# Fitting an antibody to a Peptococcus RNA-binding protein

The surface this antibody covers centres on a helix rich in acidic side chains. Beside it lie a largely hydrophobic strand and a second helix bearing positive charges. The target is an RNA-binding protein from Peptococcus, and the binder is an antibody Fv made of VH and VL. Every structure and binding effect described here is a computed prediction, not a measurement.

Target: MTVLTKKQIKGLRKMAQTTKGTVQVGKSGVTDGTLINLNEALLAHELVKVTVLKNSTDAIGDIAEALADASEAVLVQVIGRQIVLYKQNPDKPFIELADL

Starting design: VH: EVQLVESGGGLVQPGGSLRLSCAASGFTFDYRSMNWVRQAPGKGLEWVSYINWDGNEIYYADSVKGRFTISRDNAKNSLYLQMNSLRAEDTAVYYCARIRYPPGYFPLAHLFGYWGQGTLVTVSS VL: DIVMTQSPLSLPVTPGEPASISCRSSQSLLSSNGNNYLDWYLQKPGQSPQLLIYLASNRASGVPDRFSGSGSGTDFTLKISRVEAEDVGVYYCMQSLGPYTFGQGTRLEIK

The two are predicted to dock like this:
Amino acid sequence: MTVLTKKQIKGLRKMAQTTKGTVQVGKSGVTDGTLINLNEALLAHELVKVTVLKNSTDAIGDIAEALADASEAVLVQVIGRQIVLYKQNPDKPFIELADL
Amino acid sequence: EVQLVESGGGLVQPGGSLRLSCAASGFTFDYRSMNWVRQAPGKGLEWVSYINWDGNEIYYADSVKGRFTISRDNAKNSLYLQMNSLRAEDTAVYYCARIRYPPGYFPLAHLFGYWGQGTLVTVSS
Amino acid sequence: DIVMTQSPLSLPVTPGEPASISCRSSQSLLSSNGNNYLDWYLQKPGQSPQLLIYLASNRASGVPDRFSGSGSGTDFTLKISRVEAEDVGVYYCMQSLGPYTFGQGTRLEIK
Repeated sequence: MTVLTKKQIKGLRKMAQTTKGTVQVGKSGVTDGTLINLNEALLAHELVKVTVLKNSTDAIGDIAEALADASEAVLVQVIGRQIVLYKQNPDKPFIELADL
Repeated sequence: EVQLVESGGGLVQPGGSLRLSCAASGFTFDYRSMNWVRQAPGKGLEWVSYINWDGNEIYYADSVKGRFTISRDNAKNSLYLQMNSLRAEDTAVYYCARIRYPPGYFPLAHLFGYWGQGTLVTVSS
Repeated sequence: DIVMTQSPLSLPVTPGEPASISCRSSQSLLSSNGNNYLDWYLQKPGQSPQLLIYLASNRASGVPDRFSGSGSGTDFTLKISRVEAEDVGVYYCMQSLGPYTFGQGTRLEIK
């Protein structure tokens, strides 16, 4: 369980500006498939951008909070329909938190 | 570990004002909706107010509408409740509370999974 | 607002015996997605409330399997198969379909 400082969050938000969306939420909302894809992406990249497609009817804030709770990730940013989550890989951390 | 710590309670006369604070730690406060829930002595729980993550959606229970103002300062990880025109029936322990979503989730259910210890407000002559 | 009504309001129980708490809502809590937006909380003496059951029948993490929830629509029940001393406290149902409202509470006490 990772507790991030305000400085570390700010650093992650800067990195997220160039992070491509690799996980999508569509009209079916948050599904088991969504969570599987998100958890795989978090293990591979630690910092993940989720795109909520326009055909989704759920509130973006609810989706963001639910994804963070379900994946045990840090909710880093919500801008428009983009949700940024961070989870340190427990075995092979990639992002150096000290450098943020 | 999620922690919520309320402060600012005390004794106040009817018609008076008080400002409650809730200090949050152990999670990214900036993007979490927050709530106030109160409990009158020896009575049940009553939801008071909600604020979403950026402060653009705010709701109040009818019993406090127009007298209480919820606000947040995301830079300070803090939630506030400004209470004006206080009445005897506002006497309660005030909790700040955060929603937790079900694990392995669907549907999007709002569960009060995290509560502070509460702060007592007493409105009495 | 949706009114939540609990019974009984006071429930003395001998340890090892079952307990049952009823909760009724003024409107159906069954959503079009097939889920009932009804949760149960326990407030132990001197503590903040804690979640026990969510969406009528799902136990929260760490909650013993002697607790179970059932019901649909407007009528819901929390059951404890064998009451233990640590179960003392006030039990609340809450609905989250509309603006959140709680039942009055059921005080469970050991005889």

Numbering is sequential along each chain rather than by an antibody scheme. At the start, VH Y31 and W53 lie against the target's strand, VH D30 pairs with target K6 and R13, and VH R32, S33 and the CDR-H3 loop meet the acidic helix. Each step makes replacements in the reference, the best design so far, and is compared with it.

## Step 1: VH R98→I/I99→L/Y105→R

Problem: What is the expected effect of VH R98→I/I99→L/Y105→R on binding?

Solution: It is likely much impaired, so the reference stays. VH R98 forms a salt bridge with target D69, while VH I99 and Y105 only graze the target. Isoleucine cannot supply that charge, which may matter, but the variant has no reliable pose and no replacement is tested alone.

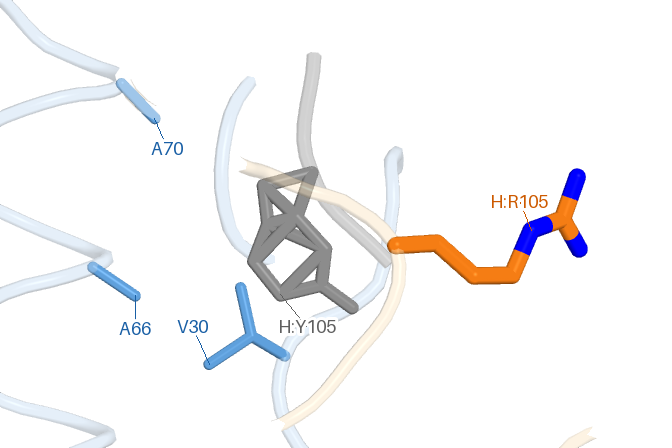
VH Y105→R is overlaid on the earlier pose, with the old side chain gray, the new one orange and target V30, A66 and A70 blue. Throughout, dashed lines are the polar contacts of just the one model drawn; the discussion ignores those that don't recur across predictions.

## Step 2: VH P107→V

Problem: Does predicted binding survive VH P107→V intact?

Solution: Yes, and it improves, making this the new reference. Proline has no steady contact and valine only brushes target A66, but their neighbours change. VH G104 gains a backbone-to-backbone hydrogen bond with target A70, and VH F106 settles against target I63 and A66. VH Y101 and H110 lose their hydrogen bonds to target D62. Removing the rigid proline probably lets the loop seat differently.

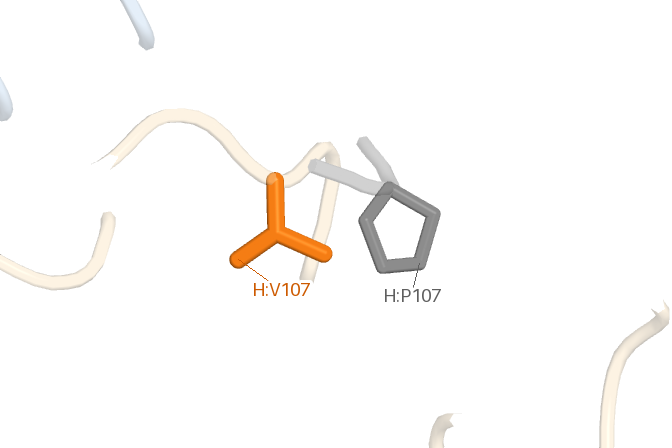
VH P107→V is shown with no target residue close enough to draw.

## Step 3: VH Y101→G

Problem: Is the VH Y101→G variant predicted to bind worse?

Solution: Yes, far worse, and tyrosine stays. VH Y101 lies across target E65, A66 and D69, with a backbone hydrogen bond to D69. Glycine yields no dependable pose, plausibly because it removes the ring and loosens the loop.

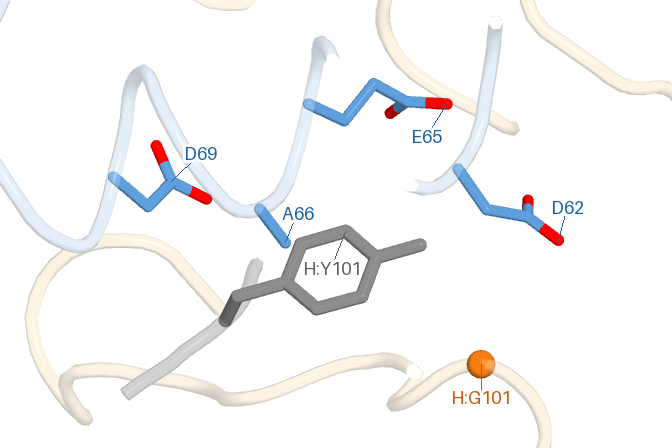
VH Y101→G is overlaid on the earlier pose beside target D62, E65, A66 and D69.

## Step 4: VH R32→H

Problem: How is VH R32→H expected to affect binding?

Solution: Binding is likely much weaker, so the reference stands. Arginine rests against target E65 and forms a salt bridge with D69, whereas histidine hardly reaches either. Shorter and mostly neutral, it seems a poor match for this acidic patch.

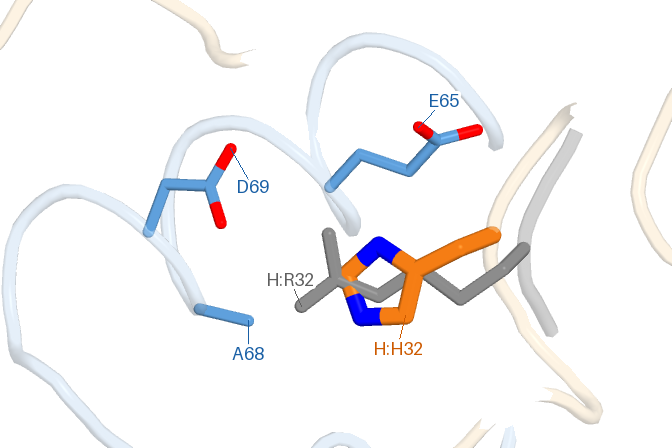
VH R32→H appears with target E65, A68 and D69.

## Step 5: VH G26→S/R98→K/G104→H

Problem: Does modelled binding hold up under VH G26→S/R98→K/G104→H?

Solution: No, it weakens sharply, and the set is dropped. In the reference, VH G26 skims target V3, VH R98 pairs with target D69, and VH G104 bonds to the backbone of target A70. The variant cannot be placed with confidence. Lysine keeps the charge but has less reach, and histidine may disturb a backbone shape that glycine allows; neither explanation is isolated.

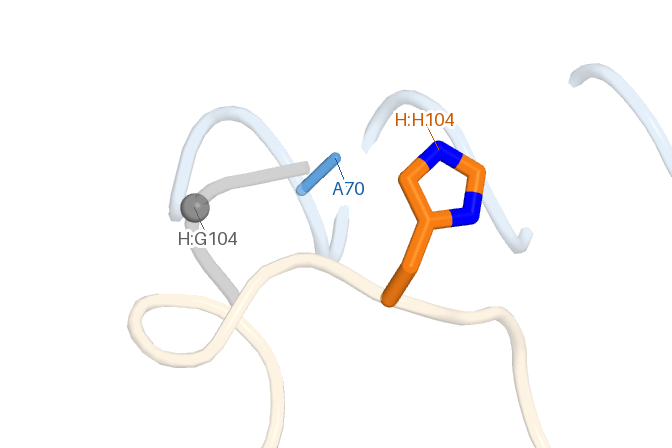
VH G104→H is overlaid on the earlier pose next to target A70.

## Step 6: VH Y31→F/R98→F/F106→K

Problem: Is the VH Y31→F/R98→F/F106→K variant expected to bind worse?

Solution: Yes, much worse, leaving the reference unchanged. No trustworthy pose emerges. VH Y31 loses only a hydroxyl, but VH R98 loses the charge that pairs with target D69. VH F106, nestled against target V30, I63, A66 and L67, becomes a charged residue that probably suits that hydrophobic patch badly. The blame cannot be apportioned.

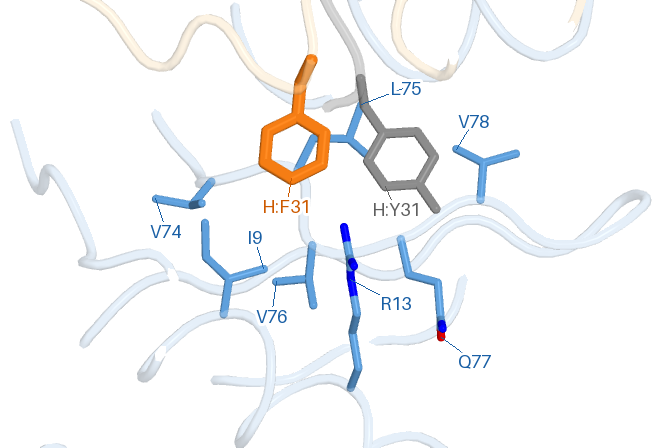
VH Y31→F appears with target I9, R13 and V74 through V78.

## Step 7: VH H110→Y

Problem: What binding outcome is expected for VH H110→Y?

Solution: It is likely comparable to the reference, which stays. Histidine has only glancing contact with target D62, while tyrosine hydrogen-bonds to it. The bond may do little more than replace one that the aspartate makes with water.

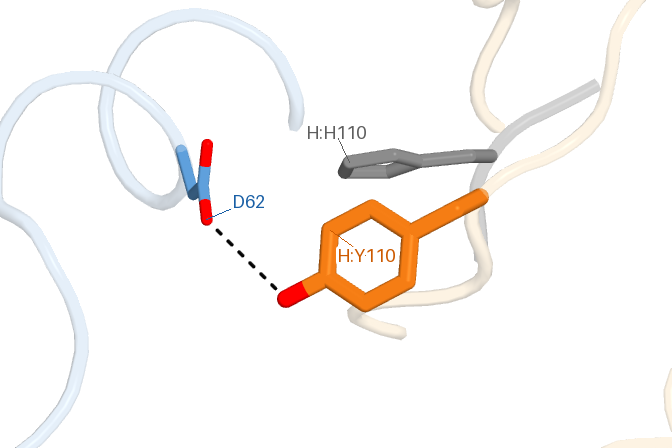
VH H110→Y is shown beside target D62.

## Step 8: VH Y101→W

Problem: Does predicted binding come through VH Y101→W intact?

Solution: No, it weakens greatly, and tyrosine is kept. Tryptophan retains the old contacts, reaches target D62 and hydrogen-bonds to target E65. However, VH G104 loses its bond to target A70, and VH F106 leaves target I63 and A66 for T31 and D32. The larger ring appears to undo the loop seating gained in step 2.

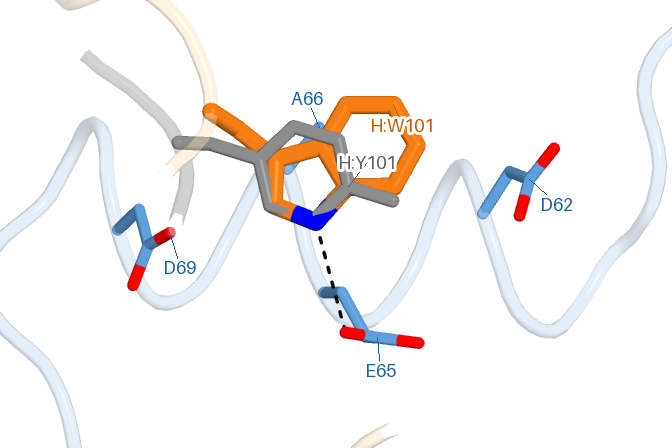
VH Y101→W appears with target D62, E65, A66 and D69.

## Step 9: VH Y31→H/S33→E

Problem: Is the VH Y31→H/S33→E variant predicted to bind worse?

Solution: Yes, worse, so neither replacement is kept. VH H31 gives up packing against target V76 but bonds to the backbone of target V78. VH E33 loses serine's side-chain hydrogen bond to target E65 and puts a negative charge near target D62 and E65, making repulsion a plausible cause. VH D30 and N74 also let go of target K6.

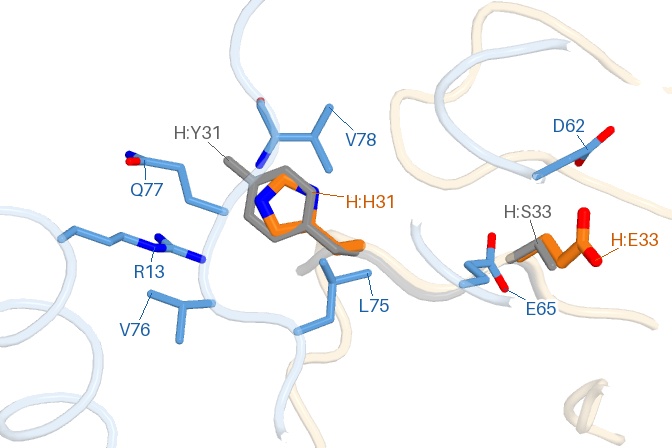
VH Y31→H/S33→E appears with target R13, D62, E65 and L75 through V78.

## Step 10: VH R32→N

Problem: How is binding expected to fare with VH R32→N?

Solution: It is likely severely impaired, and arginine stays. Asparagine is short and neutral, unable to form the salt bridge to target D69, and the variant has no convincing pose. Together with step 4, this suggests that the position needs reach, positive charge or both.

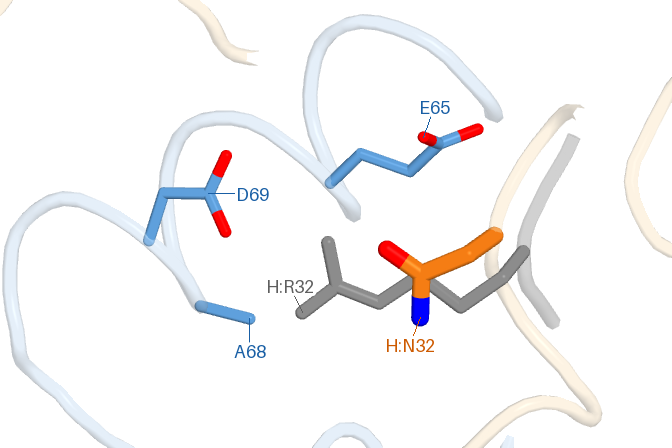
VH R32→N is shown with target E65, A68 and D69.

## Step 11: VH G26→A

Problem: Does computed binding survive VH G26→A?

Solution: Yes, essentially unchanged, and the reference stays. Glycine and alanine both just brush target V3, so the added methyl group apparently has little to engage.

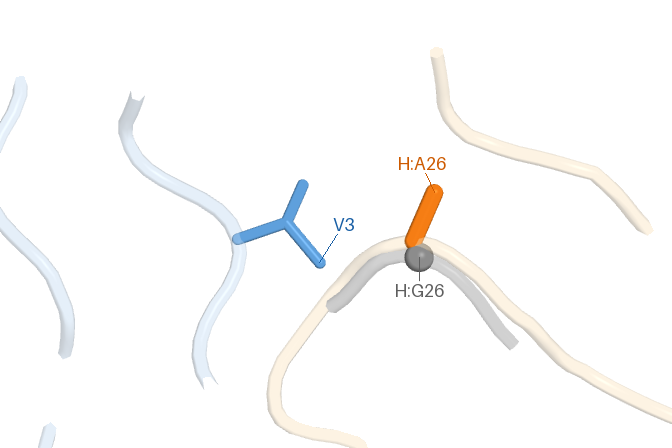
VH G26→A is shown beside target V3.

## Step 12: VH T28→V/S33→T/P103→S

Problem: Is the VH T28→V/S33→T/P103→S variant expected to bind worse?

Solution: No, better, and it becomes the reference. VH V28 makes hydrophobic contact with target I9, which threonine only grazes. VH T33 preserves serine's hydrogen bonds to target E65. VH S103 adds a hydrogen bond to target E72, which proline has no donor to make. Either new contact could help, but the credit belongs to the set.

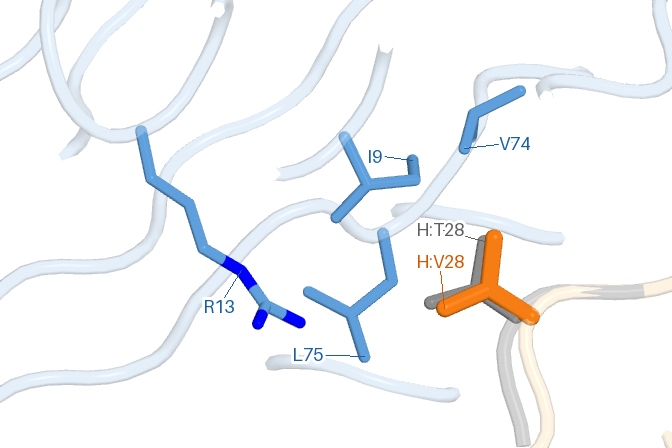
VH T28→V appears with target I9, R13, V74 and L75.

## Step 13: VH R100→S/H110→K

Problem: What is the expected effect of VH R100→S/H110→K on binding?

Solution: It is likely improved, and both replacements enter the reference. VH position 100 stays in marginal contact with target D69, while VH K110 turns a faint contact with target D62 into a salt bridge. Since tyrosine's hydrogen bond brings no gain in step 7, charge is an attractive explanation, though VH R100→S may also contribute.

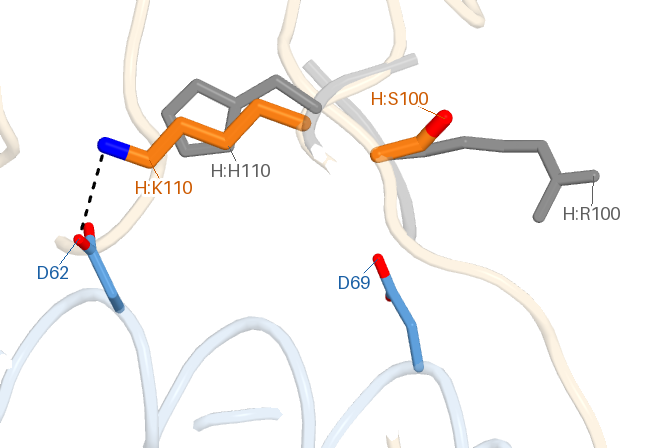
VH R100→S/H110→K appears with target D62 and D69.

## Step 14: VH G26→K/Y105→N/V107→I

Problem: Does modelled binding survive VH G26→K/Y105→N/V107→I intact?

Solution: Yes, at about the same level, so the reference stands. VH K26 rests against target V3, which glycine only skims, and VH R98 regains a salt bridge to target D69 that the reference by now lacks. VH N105 and I107 remain as peripheral as their predecessors. The contacts do not explain why the additions bring no benefit.

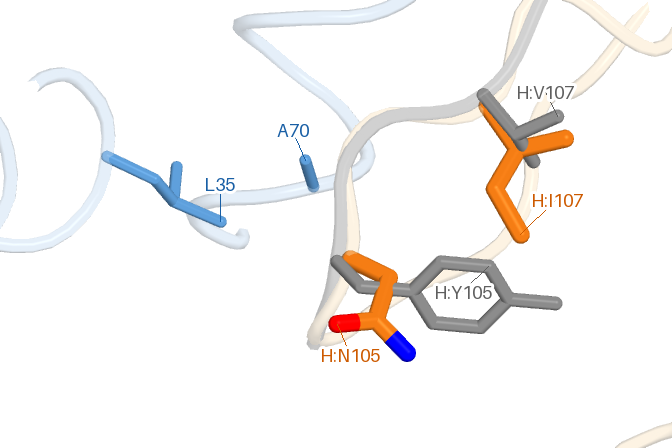
VH Y105→N/V107→I is shown with target L35 and A70.

## Step 15: VH Y31→F/G104→W

Problem: Is the VH Y31→F/G104→W variant predicted to bind worse?

Solution: Yes, far worse, and it is set aside. VH F31 covers the same strand residues as tyrosine, but VH W104 loses glycine's backbone bond to target A70. VH S103 loses its bond to target E72 and VH F106 leaves target I63 and A66, although VH R98 pairs with target D69 again. The pattern points to tryptophan unseating the loop, without isolating it.

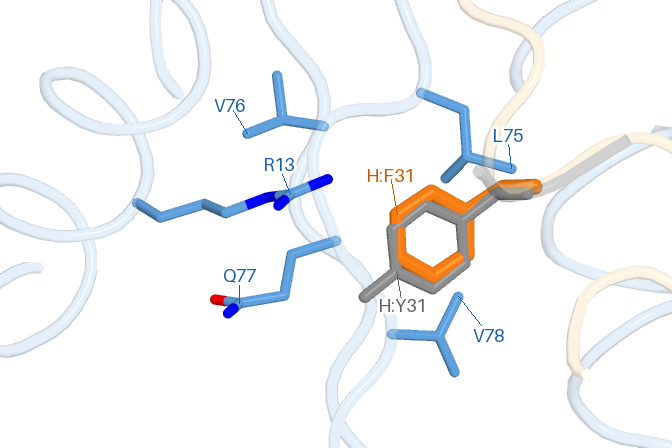
VH Y31→F appears with target R13 and L75 through V78.

## Step 16: VH Y101→N/Y105→L

Problem: What binding outcome is expected for VH Y101→N/Y105→L?

Solution: Binding is likely impaired, so both tyrosines stay. VH N101 adds a hydrogen bond to target D69 but no longer covers target E65. VH L105, like tyrosine, only grazes target L35 and A70, and VH S103 gains packing against target E72. The new contacts probably fail to repay the loss of the VH Y101 ring.

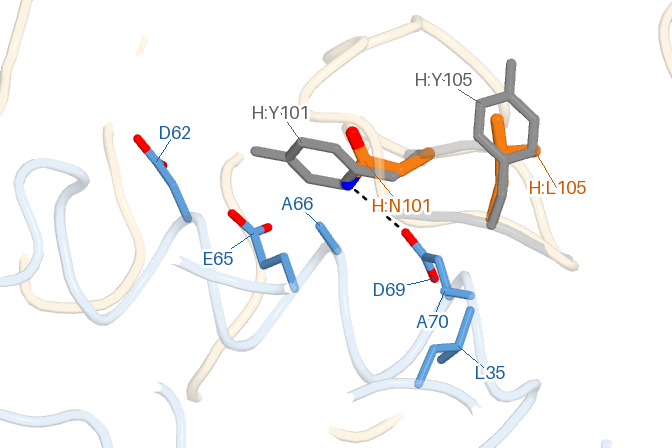
VH Y101→N/Y105→L appears with target L35, D62, E65, A66, D69 and A70.

## Step 17: VH Y31→V/T33→H

Problem: Does predicted binding hold up under VH Y31→V/T33→H?

Solution: Yes, it is about equal, and the reference remains. VH V31 keeps target L75 and Q77 but loses V76 and V78. VH H33 trades a side-chain hydrogen bond to target E65 for packing. Target K6 parts from VH D30, N74 and N77 and bonds to the backbone of VH A75, while VH S103 adds packing against target E72. The lost contacts seem either dispensable or compensated.

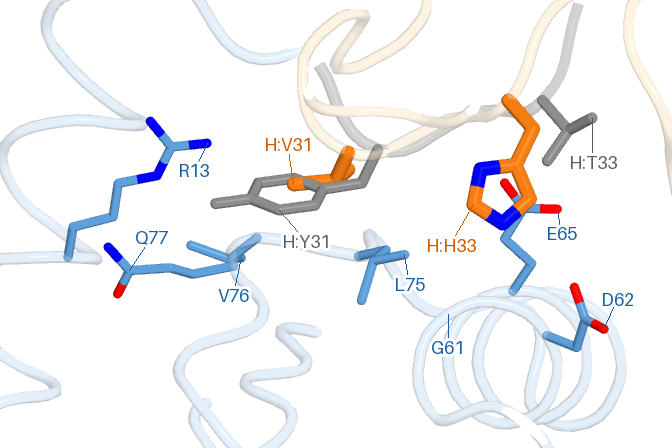
VH Y31→V/T33→H appears with target R13, G61, D62, E65 and L75 through Q77.

## What this target wants

The best design is the reference from step 13, carrying VH T28→V/S33→T/R100→S/P103→S/P107→V/H110→K with VL unchanged. It is predicted to bind far better than the start, and its interface is modelled with confidence.

Final design: VH: EVQLVESGGGLVQPGGSLRLSCAASGFVFDYRTMNWVRQAPGKGLEWVSYINWDGNEIYYADSVKGRFTISRDNAKNSLYLQMNSLRAEDTAVYYCARISYPSGYFVLAKLFGYWGQGTLVTVSS VL: DIVMTQSPLSLPVTPGEPASISCRSSQSLLSSNGNNYLDWYLQKPGQSPQLLIYLASNRASGVPDRFSGSGSGTDFTLKISRVEAEDVGVYYCMQSLGPYTFGQGTRLEIK

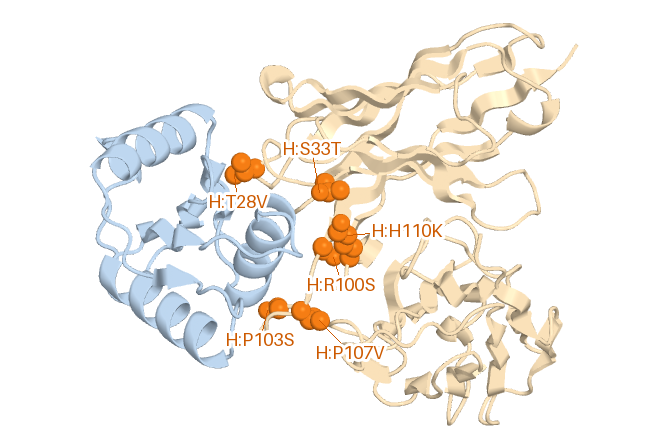
The final complex shows the target in pale blue, the binder in pale orange and the side chains that differ from the start as orange spheres.

Along the acidic helix, the predictions favor long, positive side chains: VH R32 for target D69 and VH K110 for target D62. Small hydroxyl residues fit alongside them, with VH T33 bonding to target E65 and VH S103 to target E72.

They also favor a particular seating of CDR-H3. VH Y101 lies across the helix, VH G104 meets the backbone of target A70, and VH F106 covers the hydrophobic patch around target I63 and A66, helped by valine in place of proline at VH 107.

On the other flank, VH V28, Y31 and W53 supply hydrophobic packing, while VH D30, N74 and N77 offer acidic or polar partners to target K6. This side appears more forgiving, as does peripheral VH position 26.

The predictions argue against shortening VH R32 or exchanging VH Y101 for a smaller or larger residue. Less directly, because the evidence comes from combined replacements, they discourage replacing VH R98 or placing an acid at VH 33, bulk at VH 104 or charge at VH 106. Above all, they disfavor extra local contacts that cost CDR-H3 its fit against the helix.